# Reading an antibody interface with acylphosphatase, substitution by substitution

The surface this antibody Fv covers is made of two helical stretches and an adjoining loop on an acylphosphatase from Hyphomicrobiales. One stretch displays arginines, the other is largely nonpolar, and the loop presents a tyrosine.

Target sequence: MTDNATKTTFRFSGRLSPQSFRALAENRAARLALQIDILTLDERAAEIRVHGPEALIGAFEMALSLGPYDCMILDIATSPA

Starting Fv: VH: EVQLVQSGAEVKKPGSSVKVSCKASGGILSSYLYSWVRQAPGQGLEWMGVILPIRGLLNYAQKFQGRVTITADESTSTAYMELSSLRSEDTAVYYCARDDGSSSSYAALIYWGQGTLVTVSS VL: NFMLTQPHSVSESPGKTVTISCTRSSGSITIEYVQWYQQRPGSAPTTVIYDDDERASGVPDRFSGSIDSSSNSASLTISGLKTEDEADYYCQSLDLLSFVIVFGGGTKLTVL

Structure prediction before any mutation:
């Protein structure tokens, strides 16, 4: 058991399609068995709180940094929950 | 419906360059990930590099760094792969492949071109 | 980068079931989706499975994909084998950290 559960909040900023970005976040969280709360989401930014093993939270961040094809991620801010 | 149509077979001398084209029908070129993959006779699939124009993403396999150039022309919906300083070991079928905007992964190569045979004869 | 290891060849009789494995050498198999491609001799590859277990358009439901976290592997299962299934099969995934596409070495399926 090398990864302890933690909480991290991400703010993805740029040009987002909210429906597409939500779908990506939910699909990746389900695949990784992470718990997420989408705190805010609009055409400019998404704030997502993520709970689970630290390594898998890192994989979630990396997958979302590419975004769906109709989104452009320009910046990612990270904070402890 | 998407089709990827590649340029025709080429015979090249060692030390020269080849530029293979891949024209996409249907869809916006800039929004999709295009990969180039080659296959030498009797060998497996070997990834060469990728372009995703809308993200400004361009990445090459380390083996080809410095010899390969991948570009895209939005106005003609055509991706290109140029391989320079050709050697006999570069004899292969070269494929372009594109992902599907509906998959959960950019890396799923859903559509494949027909392949372009490049023969490098000494 | 990680490697994807496949058996070099597998064989089975028509009507039977075969499973082709694809083992990831480092990092969890679940980090990124696994794809499967079929390549018949002299032809371009075609996609049979994407996103671990989704069949590509036109692919019969006797083809299925799965992930086993405990063995850190993906599998392609073909039931009701037909002679037309004789081909090379490649698994593929993404090394997300370096954004490098990784192919397995390929498996030659022979239908006897």
């Amino acid at each position: 058991m090398t990864d302890n559960a933690t909480k991290t909040t991400f703010r993805f900023s740029g040009r987002l399609s909210p429906q597409s970005f939500r779908a990506l976040a939910e699909n990746r969280a389900a695949r990784l068995a992470l718990q997420i709360d989408i705190l805010t989401l609009d055409e400019r930014a998404a704030e997502i709180r993520v709970h689970g093993p630290e390594a898998l939270i890192g994989a979630f961040e990396m997958a979302l940094s590419l975004g769906p094809y109709d989104c452009m991620i320009l910046d990612i801010a990270t904070s402890p929950a | 419906e998407v089709q990827l149509v590649q340029s025709g077979a080429e015979v090249k001398k060692p030390g020269s360059s080849v530029k293979v084209s891949c024209k996409a029908s249907g869809g916006i070129l800039s929004s999709y990930l295009y990969s180039w993959v080659r296959q030498a006779p009797g060998q497996g699939l070997e990834w060469m590099g990728v372009i995703l124009p809308i993200r400004g993403l361009l990445n090459y396999a380390q083996k080809f760094q410095g010899r390969v150039t991948i570009t895209a022309d939005e106005s003609t919906s055509t991706a290109y792969m140029e391989l320079s300083s050709l050697r006999s070991e570069d004899t292969a079928v070269y494929y372009c492949a594109r992902d599907d905007g509906s998959s959960s992964s950019y890396a799923a190569l859903i559509y494949w071109g027909q392949g372009t045979l490049v023969t490098v004869s000494s | 980068n990680f490697m994807l290891t496949q058996p070099h060849s597998v064989s089975e009789s028509p009507g039977k079931t075969v499973t082709i494995s694809c083992t990831r050498s480092s990092g969890s198999i679940t980090i990124e989706y696994v794809q499967w491609y079929q390549q018949r001799p002299g032809s371009a590859p075609t996609t049979v499975i994407y996103d671990d277990d989704e069949r590509a358009s036109g692919v019969p439901d006797r083809f299925s994909g799965s992930i086993d976290s405990s063995s850190n592997s993906a599998s392609l299962t073909i039931s009701g084998l037909k002679t037309e299934d004789e081909a090379d099969y490649y698994c593929q995934s993404l090394d997300l950290l370096s954004f490098v596409i990784v192919f397995g070495g390929g498996t030659k399926l022979t239908v006897l």

Antibody residues carry the prefix H: for the heavy chain or L: for the light chain, and target residues have none. Numbering runs sequentially along each chain and follows no antibody scheme. Every structure and outcome here comes from computation, not from measurement.

Each step alters the parent, meaning the best design so far, and its substitutions are carried forward only if the variant ranks higher.

## Step 1: H:R55W + L:F99L

H:R55 in CDR-H2 grazes L66 and M72, while L:F99 in CDR-L3 just reaches L66. Is binding preserved with tryptophan and leucine in their places?

Result: No, predicted binding is reduced. The variant cannot be placed reliably on the target, and neither substitution can be blamed alone.

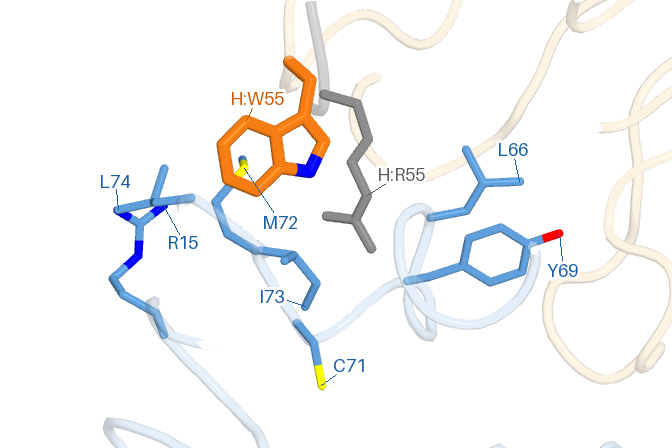
H:R55W is overlaid on the parent's pose near L66, Y69 and M72, with the old side chain gray, the new one orange and target residues blue. Throughout, dashed lines are the polar contacts of just the one model drawn; the discussion ignores those that don't recur across predictions.

## Step 2: H:R55F

Now only H:R55 changes, putting phenylalanine beside L66 and M72. Where does this variant stand relative to the parent?

Result: Behind it in predicted binding. No dependable pose emerges. A ring might seem suited to these nonpolar neighbors, so the loss suggests that arginine's charge or hydrogen bonding matters here.

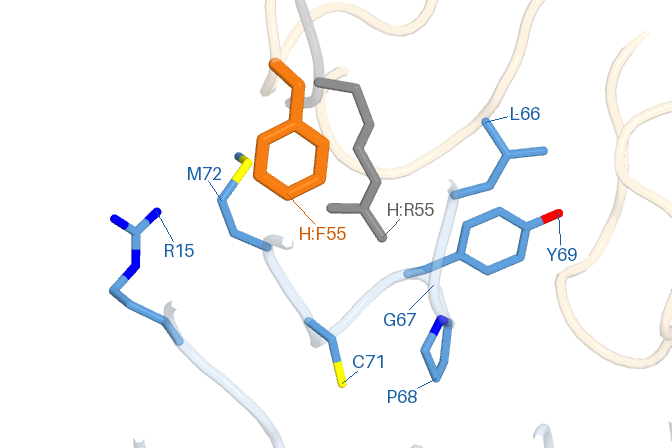
H:R55F is overlaid on the parent's pose beside L66, C71 and M72.

## Step 3: H:G101Y

H:G101 in CDR-H3 has only glancing contact with Y69. Does a tyrosine here hurt or help binding?

Result: Neither, by prediction, so the parent stays. The new ring rests against Y69, and H:R55 settles against L66. These added contacts bring no clear advantage.

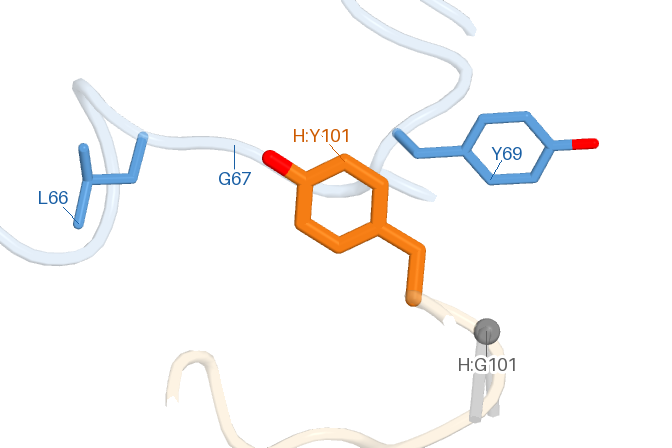
H:G101Y is shown with L66, G67 and Y69.

## Step 4: H:D99M + L:L96K

H:D99 in CDR-H3 has no lasting contact with the target, whereas L:L96 in CDR-L3 lies against M62 and A63. What is the expected effect of methionine and lysine, respectively?

Result: They are expected to diminish binding, and the pose is uncertain. Placing lysine's charge on a nonpolar patch is a plausible cause, although the heavy-chain substitution may contribute.

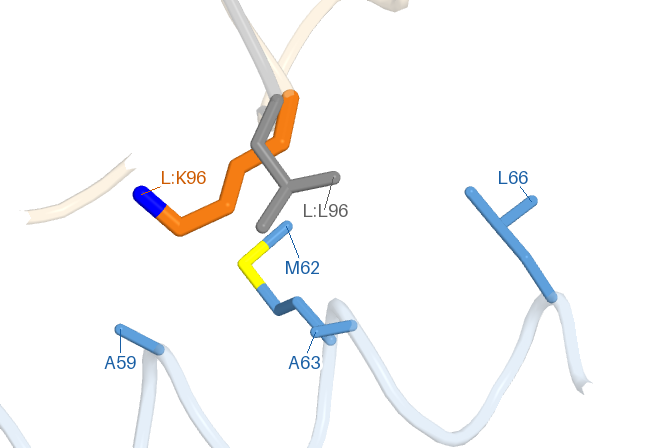
L:L96K is overlaid on the parent's pose near A59, M62, A63 and L66.

## Step 5: L:I31D

L:I31 in CDR-L1 brushes R28, R31 and L32. Is binding preserved when it becomes aspartate?

Result: No, it is predicted to fall, and the model finds no convincing placement. Despite the nearby arginines, this side chain probably faces the nonpolar L32 and L56, which cannot replace the water around a carboxylate.

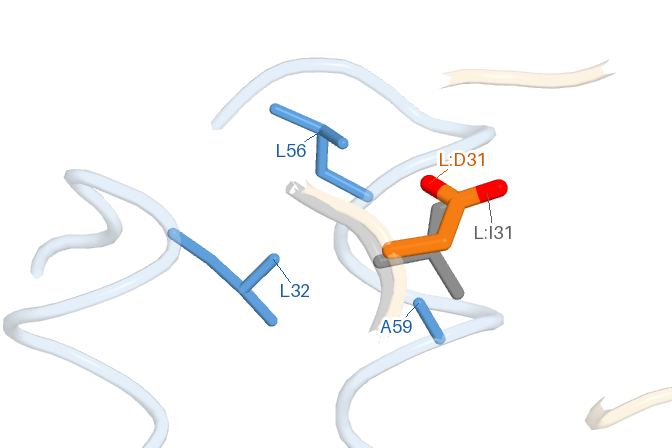
L:I31D is overlaid on the parent's pose beside L32, L56 and A59.

## Step 6: L:E32D

L:E32 in CDR-L1 forms a salt bridge with R28, and its backbone hydrogen-bonds to R31. Where does the shorter aspartate leave the design?

Result: Ahead in predicted binding, making this the new parent. The backbone bond remains, though the salt bridge disappears. L:T30 gains a hydrogen bond to the backbone of R31, and L:I31 closes against L32 and L56. The shorter acid may let the whole loop sit more snugly.

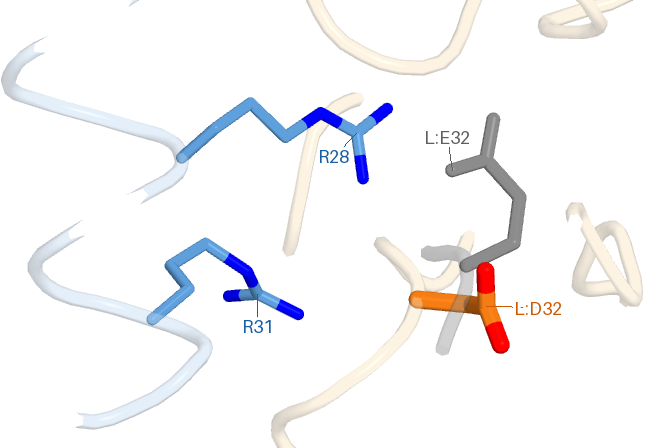
L:E32D is shown with R28 and R31.

## Step 7: L:L97D

L:L97 in CDR-L3 rests on A59. Does an aspartate here hurt or help?

Result: It hurts predicted binding greatly. With no trustworthy pose, the reason is an inference: alanine's methyl group offers nothing to offset the cost of burying a charge.

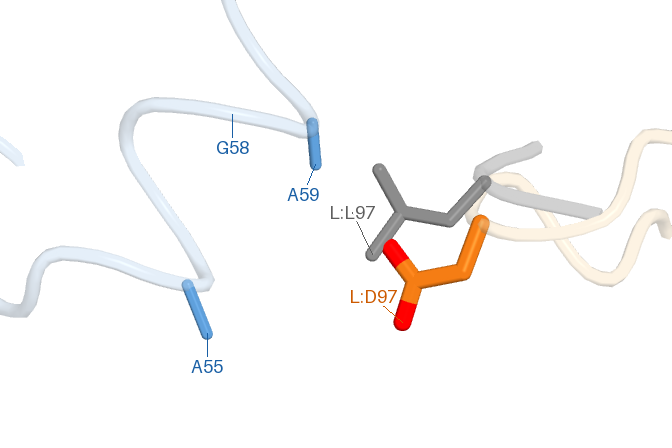
L:L97D is overlaid on the parent's pose near A55, G58 and A59.

## Step 8: L:T30Y

L:T30 in CDR-L1 hydrogen-bonds to R31 through its own backbone and also bonds to that arginine's backbone. What effect should we expect from tyrosine?

Result: It is expected to diminish binding. The bond to the backbone of R31 goes, as does the backbone bond from H:S104 to R28. Threonine's compact hydroxyl probably fits a spacing that tyrosine's cannot match.

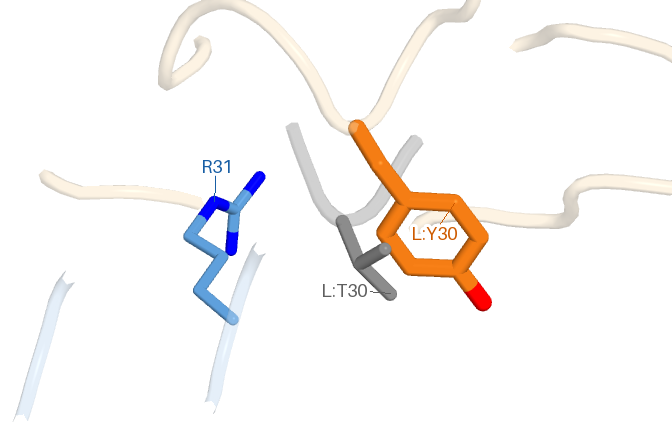
L:T30Y is shown beside R31.

## Step 9: H:G101P

H:G101 still only skims Y69. Is binding preserved with proline at this CDR-H3 position?

Result: Preserved and improved, according to the prediction, so the substitution joins the parent. Proline sits against Y69, L:D32 forms a salt bridge with R28, and L:L96 reaches A59. Since tyrosine also contacted Y69 without benefit, proline's advantage may lie in restraining the loop.

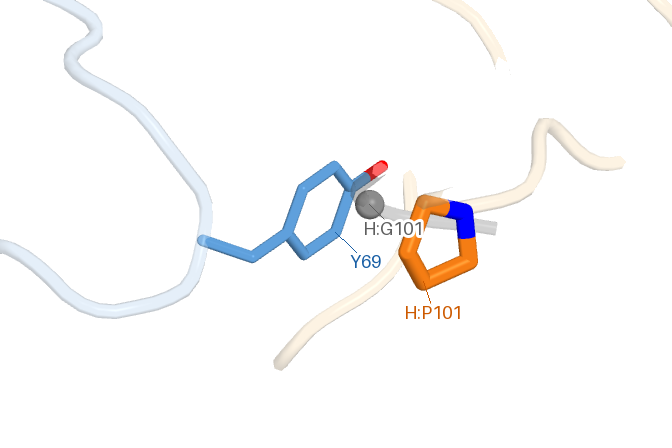
H:G101P is shown beside Y69.

## Step 10: H:R55M

In the current parent, H:R55 hydrogen-bonds to the backbone of L66 and C71. Where does a methionine variant stand?

Result: Far behind in predicted binding. Methionine merely grazes S65. It is long and flexible but cannot donate hydrogen bonds to backbone carbonyls. As with the aromatic replacements, the likely problem is the absence of arginine's guanidinium group.

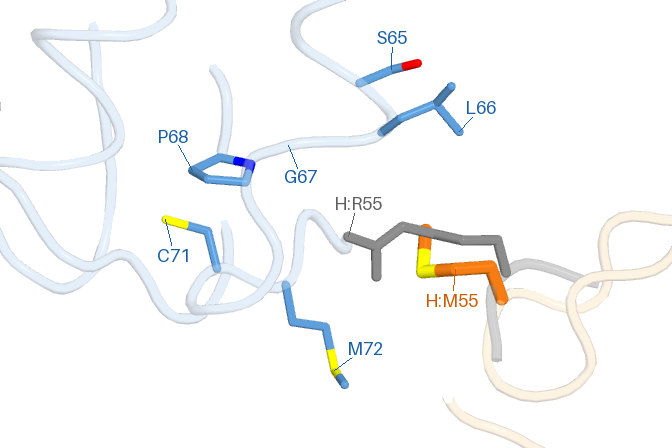
H:R55M is shown with S65, L66, C71 and M72.

## Step 11: H:A107T

H:A107 in CDR-H3 makes no persistent contact with the target. Does threonine hurt or help?

Result: It hurts modelled binding. Threonine makes no steady contact either, yet L:Y33 loses its packing against R28. The effect seems indirect, perhaps because the branched side chain nudges neighboring loops.

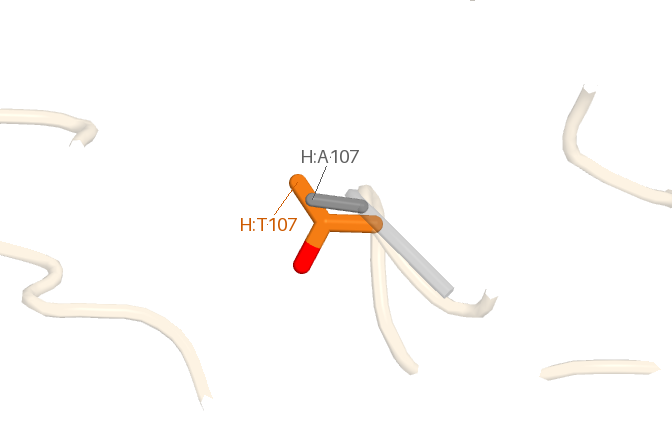
H:A107T is shown with no target residue close enough to draw.

## Step 12: L:T30Q + L:L96M

L:T30 hydrogen-bonds with R31, and L:L96 covers A59, M62 and A63. What is the expected effect of glutamine and methionine, respectively?

Result: They are expected to diminish binding sharply. Glutamine keeps its own backbone's bond to R31 but loses the bond to the target backbone. Methionine retains M62 while trading A59 and A63 for L66. Elsewhere, H:Y32 slips off Y69, and R28 loses its bonds with H:S104 and L:D32. Either longer side chain could be shifting the fit.

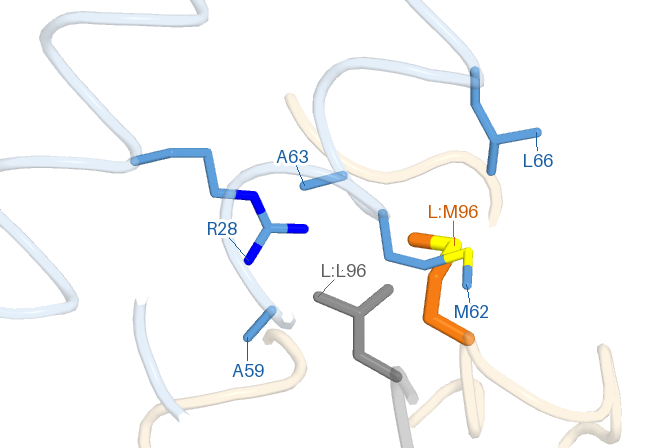
L:L96M is shown with A59, M62, A63 and L66.

## Step 13: H:P101L

H:P101 lies against Y69. Is binding preserved if leucine takes over?

Result: No, computed binding is reduced. Leucine still meets Y69, but H:Y32 loses its packing there, L:L97 leaves G58, and the salt bridge between L:D32 and R28 breaks. This supports the idea that proline contributes loop shape as well as nonpolar surface.

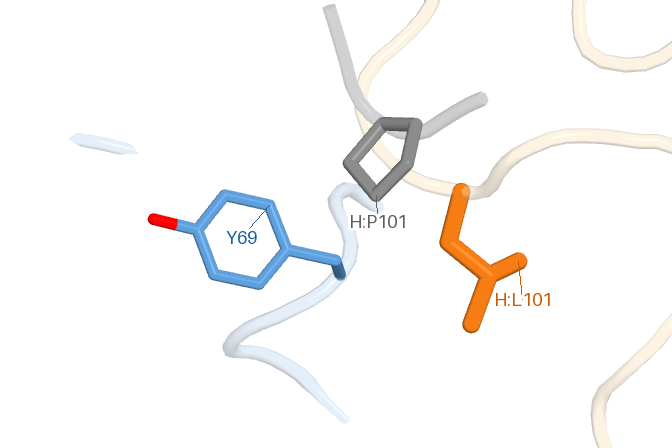
H:P101L is shown beside Y69.

## Step 14: H:S104Q + L:Y33Q

The backbone of H:S104 in CDR-H3 bonds to R28. L:Y33 in CDR-L1 hydrogen-bonds to N27 and lies along R28 and R31. Where does glutamine at both positions leave the design?

Result: Far behind the parent in predicted binding. H:Q104 bonds to and rests against N27 instead, while L:Q33 retains only R31. L:T30 loses its bond to the backbone of R31, and L:D32 its salt bridge. A looser hold on the arginines probably explains the drop, though the substitutions' shares cannot be separated.

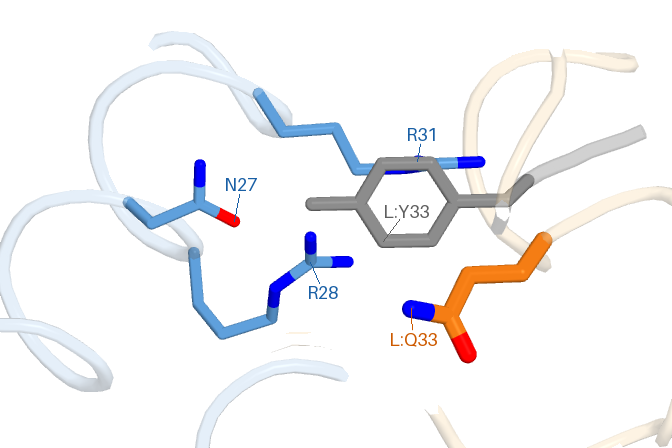
L:Y33Q is shown with N27, R28 and R31.

## Step 15: L:L96Y

L:L96 nestles among A59, M62 and A63. Does tyrosine hurt or help here?

Result: It hurts badly in the prediction, leaving no reliable pose. The space probably suits leucine's size and nonpolar shape, a reading consistent with the paired lysine and methionine substitutions.

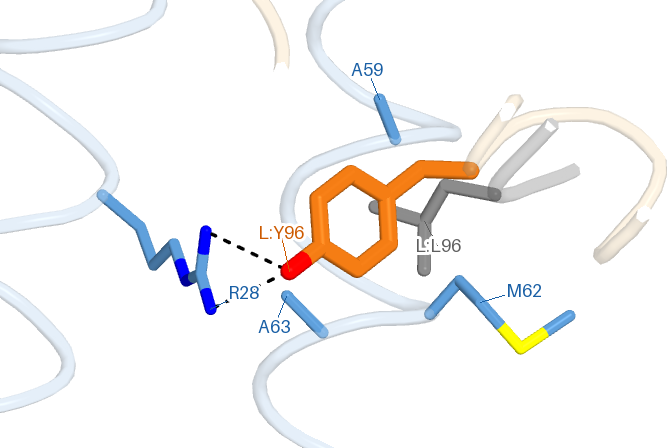
L:L96Y is overlaid on the parent's pose near R28, A59, M62 and A63.

## Step 16: H:Y32A + L:I31L

H:Y32 in CDR-H1 leans on Y69, and L:I31 on L32 and L56. What should we expect from alanine and leucine, respectively?

Result: A large decrease in binding is expected. Both new side chains make only faint contact. H:S31 now meets Y69, the L:I29 backbone bonds to R31, and L:L97 reaches M62. However, L:T30 loses its bond to the backbone of R31, L:L96 leaves A59, and L:L97 leaves G58. The rearrangement apparently cannot make up for looser packing, and either substitution could be responsible.

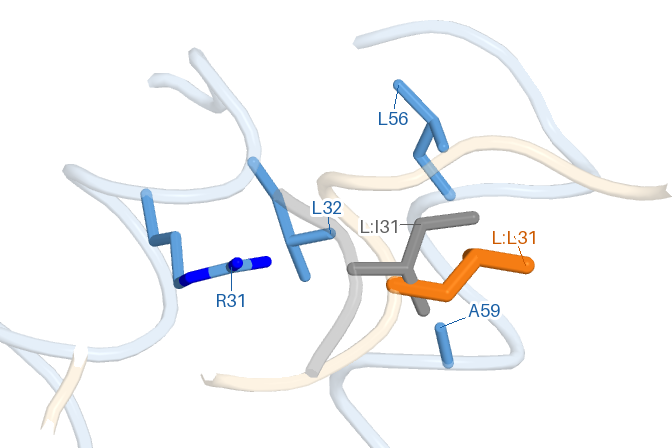
L:I31L is shown with R31, L32, L56 and A59.

## Step 17: L:I31Y + L:L97A

L:I31 contacts L32 and L56, while L:L97 lies over G58 and A59. Is binding preserved when the first grows to tyrosine and the second shrinks to alanine?

Result: Preserved and improved in the prediction, so both are carried forward. Tyrosine keeps L32 and L56, alanine keeps A59, and L:F99 gains packing against M62, although L:T30 loses its bond to the backbone of R31. The smaller residue may make room for the larger, but neither was tested alone.

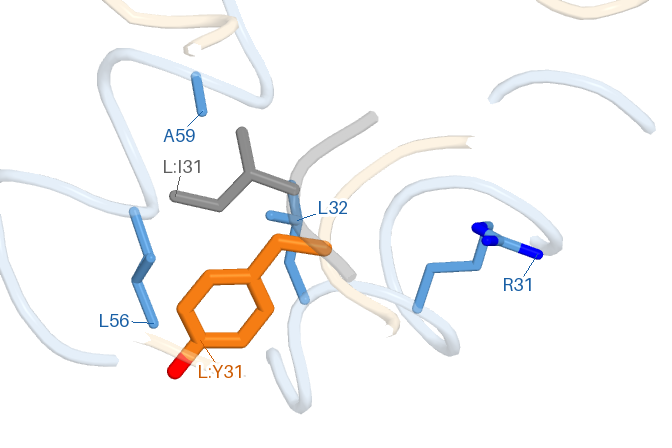
L:I31Y is shown with R31, L32, L56 and A59.

## Step 18: L:F99E

L:F99 now lies against M62 and L66. Where does a glutamate variant stand relative to the parent?

Result: Far behind in predicted binding. Glutamate keeps only M62. H:R55 gains a bond to the backbone of S65, but H:Y106 loses its bond to the backbone of A63, and L:A97 leaves A59. A carboxylate is probably a poor replacement for a ring on this greasy surface.

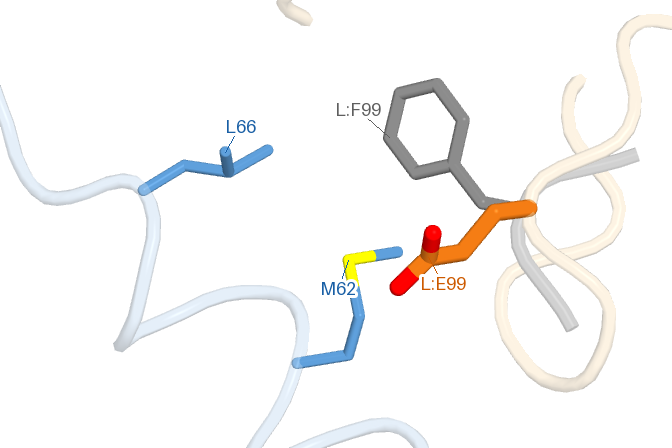
L:F99E is shown with M62 and L66.

## The resulting design

The best design is the variant from step 17, carrying H:G101P + L:I31Y + L:E32D + L:L97A. Its predicted binding is far better than the starting design's, and its interface is modelled with confidence.

Final Fv: VH: EVQLVQSGAEVKKPGSSVKVSCKASGGILSSYLYSWVRQAPGQGLEWMGVILPIRGLLNYAQKFQGRVTITADESTSTAYMELSSLRSEDTAVYYCARDDPSSSSYAALIYWGQGTLVTVSS VL: NFMLTQPHSVSESPGKTVTISCTRSSGSITYDYVQWYQQRPGSAPTTVIYDDDERASGVPDRFSGSIDSSSNSASLTISGLKTEDEADYYCQSLDLASFVIVFGGGTKLTVL

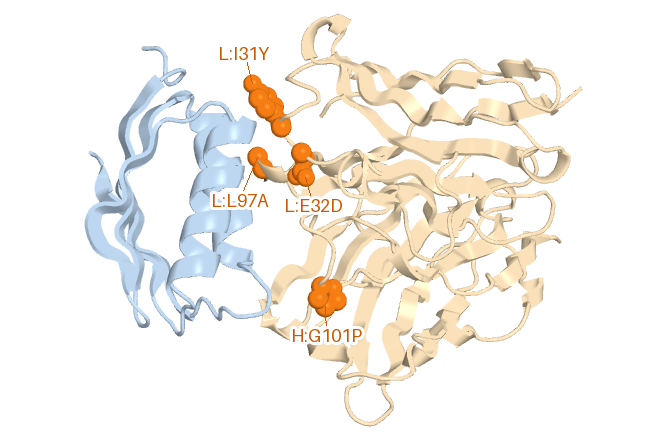
The whole final complex is shown with the target pale blue, the antibody pale orange and side chains that differ from the start as orange spheres.

## What this target wants from a binder

Around R28 and R31, the predictions favor acids supported by an aromatic ring. The short L:D32 pairs with R28, L:D52 pairs with R31, and L:Y33 lies along both while bonding to N27. The small residues L:T30 and H:S104 add hydrogen bonds through their backbones.

On the nonpolar helical surface, they favor uncharged side chains of fitting size: leucine at L:96 against A59, M62 and A63, and phenylalanine at L:99 against M62 and L66. Tyrosine at L:31, covering L32 and L56, is favored in combination with alanine at L:97.

Along the target loop, they favor arginine at H:55 to reach the backbone of L66 and C71, and proline at H:101 to join H:Y32 against Y69. In the final model, H:D99 also bonds to Y69, H:I54 covers M72, and H:Y106 spans R28, A63 and L66.

The predictions argue against charges on the nonpolar surface, hydrophobic replacements for H:R55, and extra bulk at L:30, L:96 or H:107. They also favor judging each substitution by the whole interface, since a side chain can keep its own contact while its neighbors lose theirs.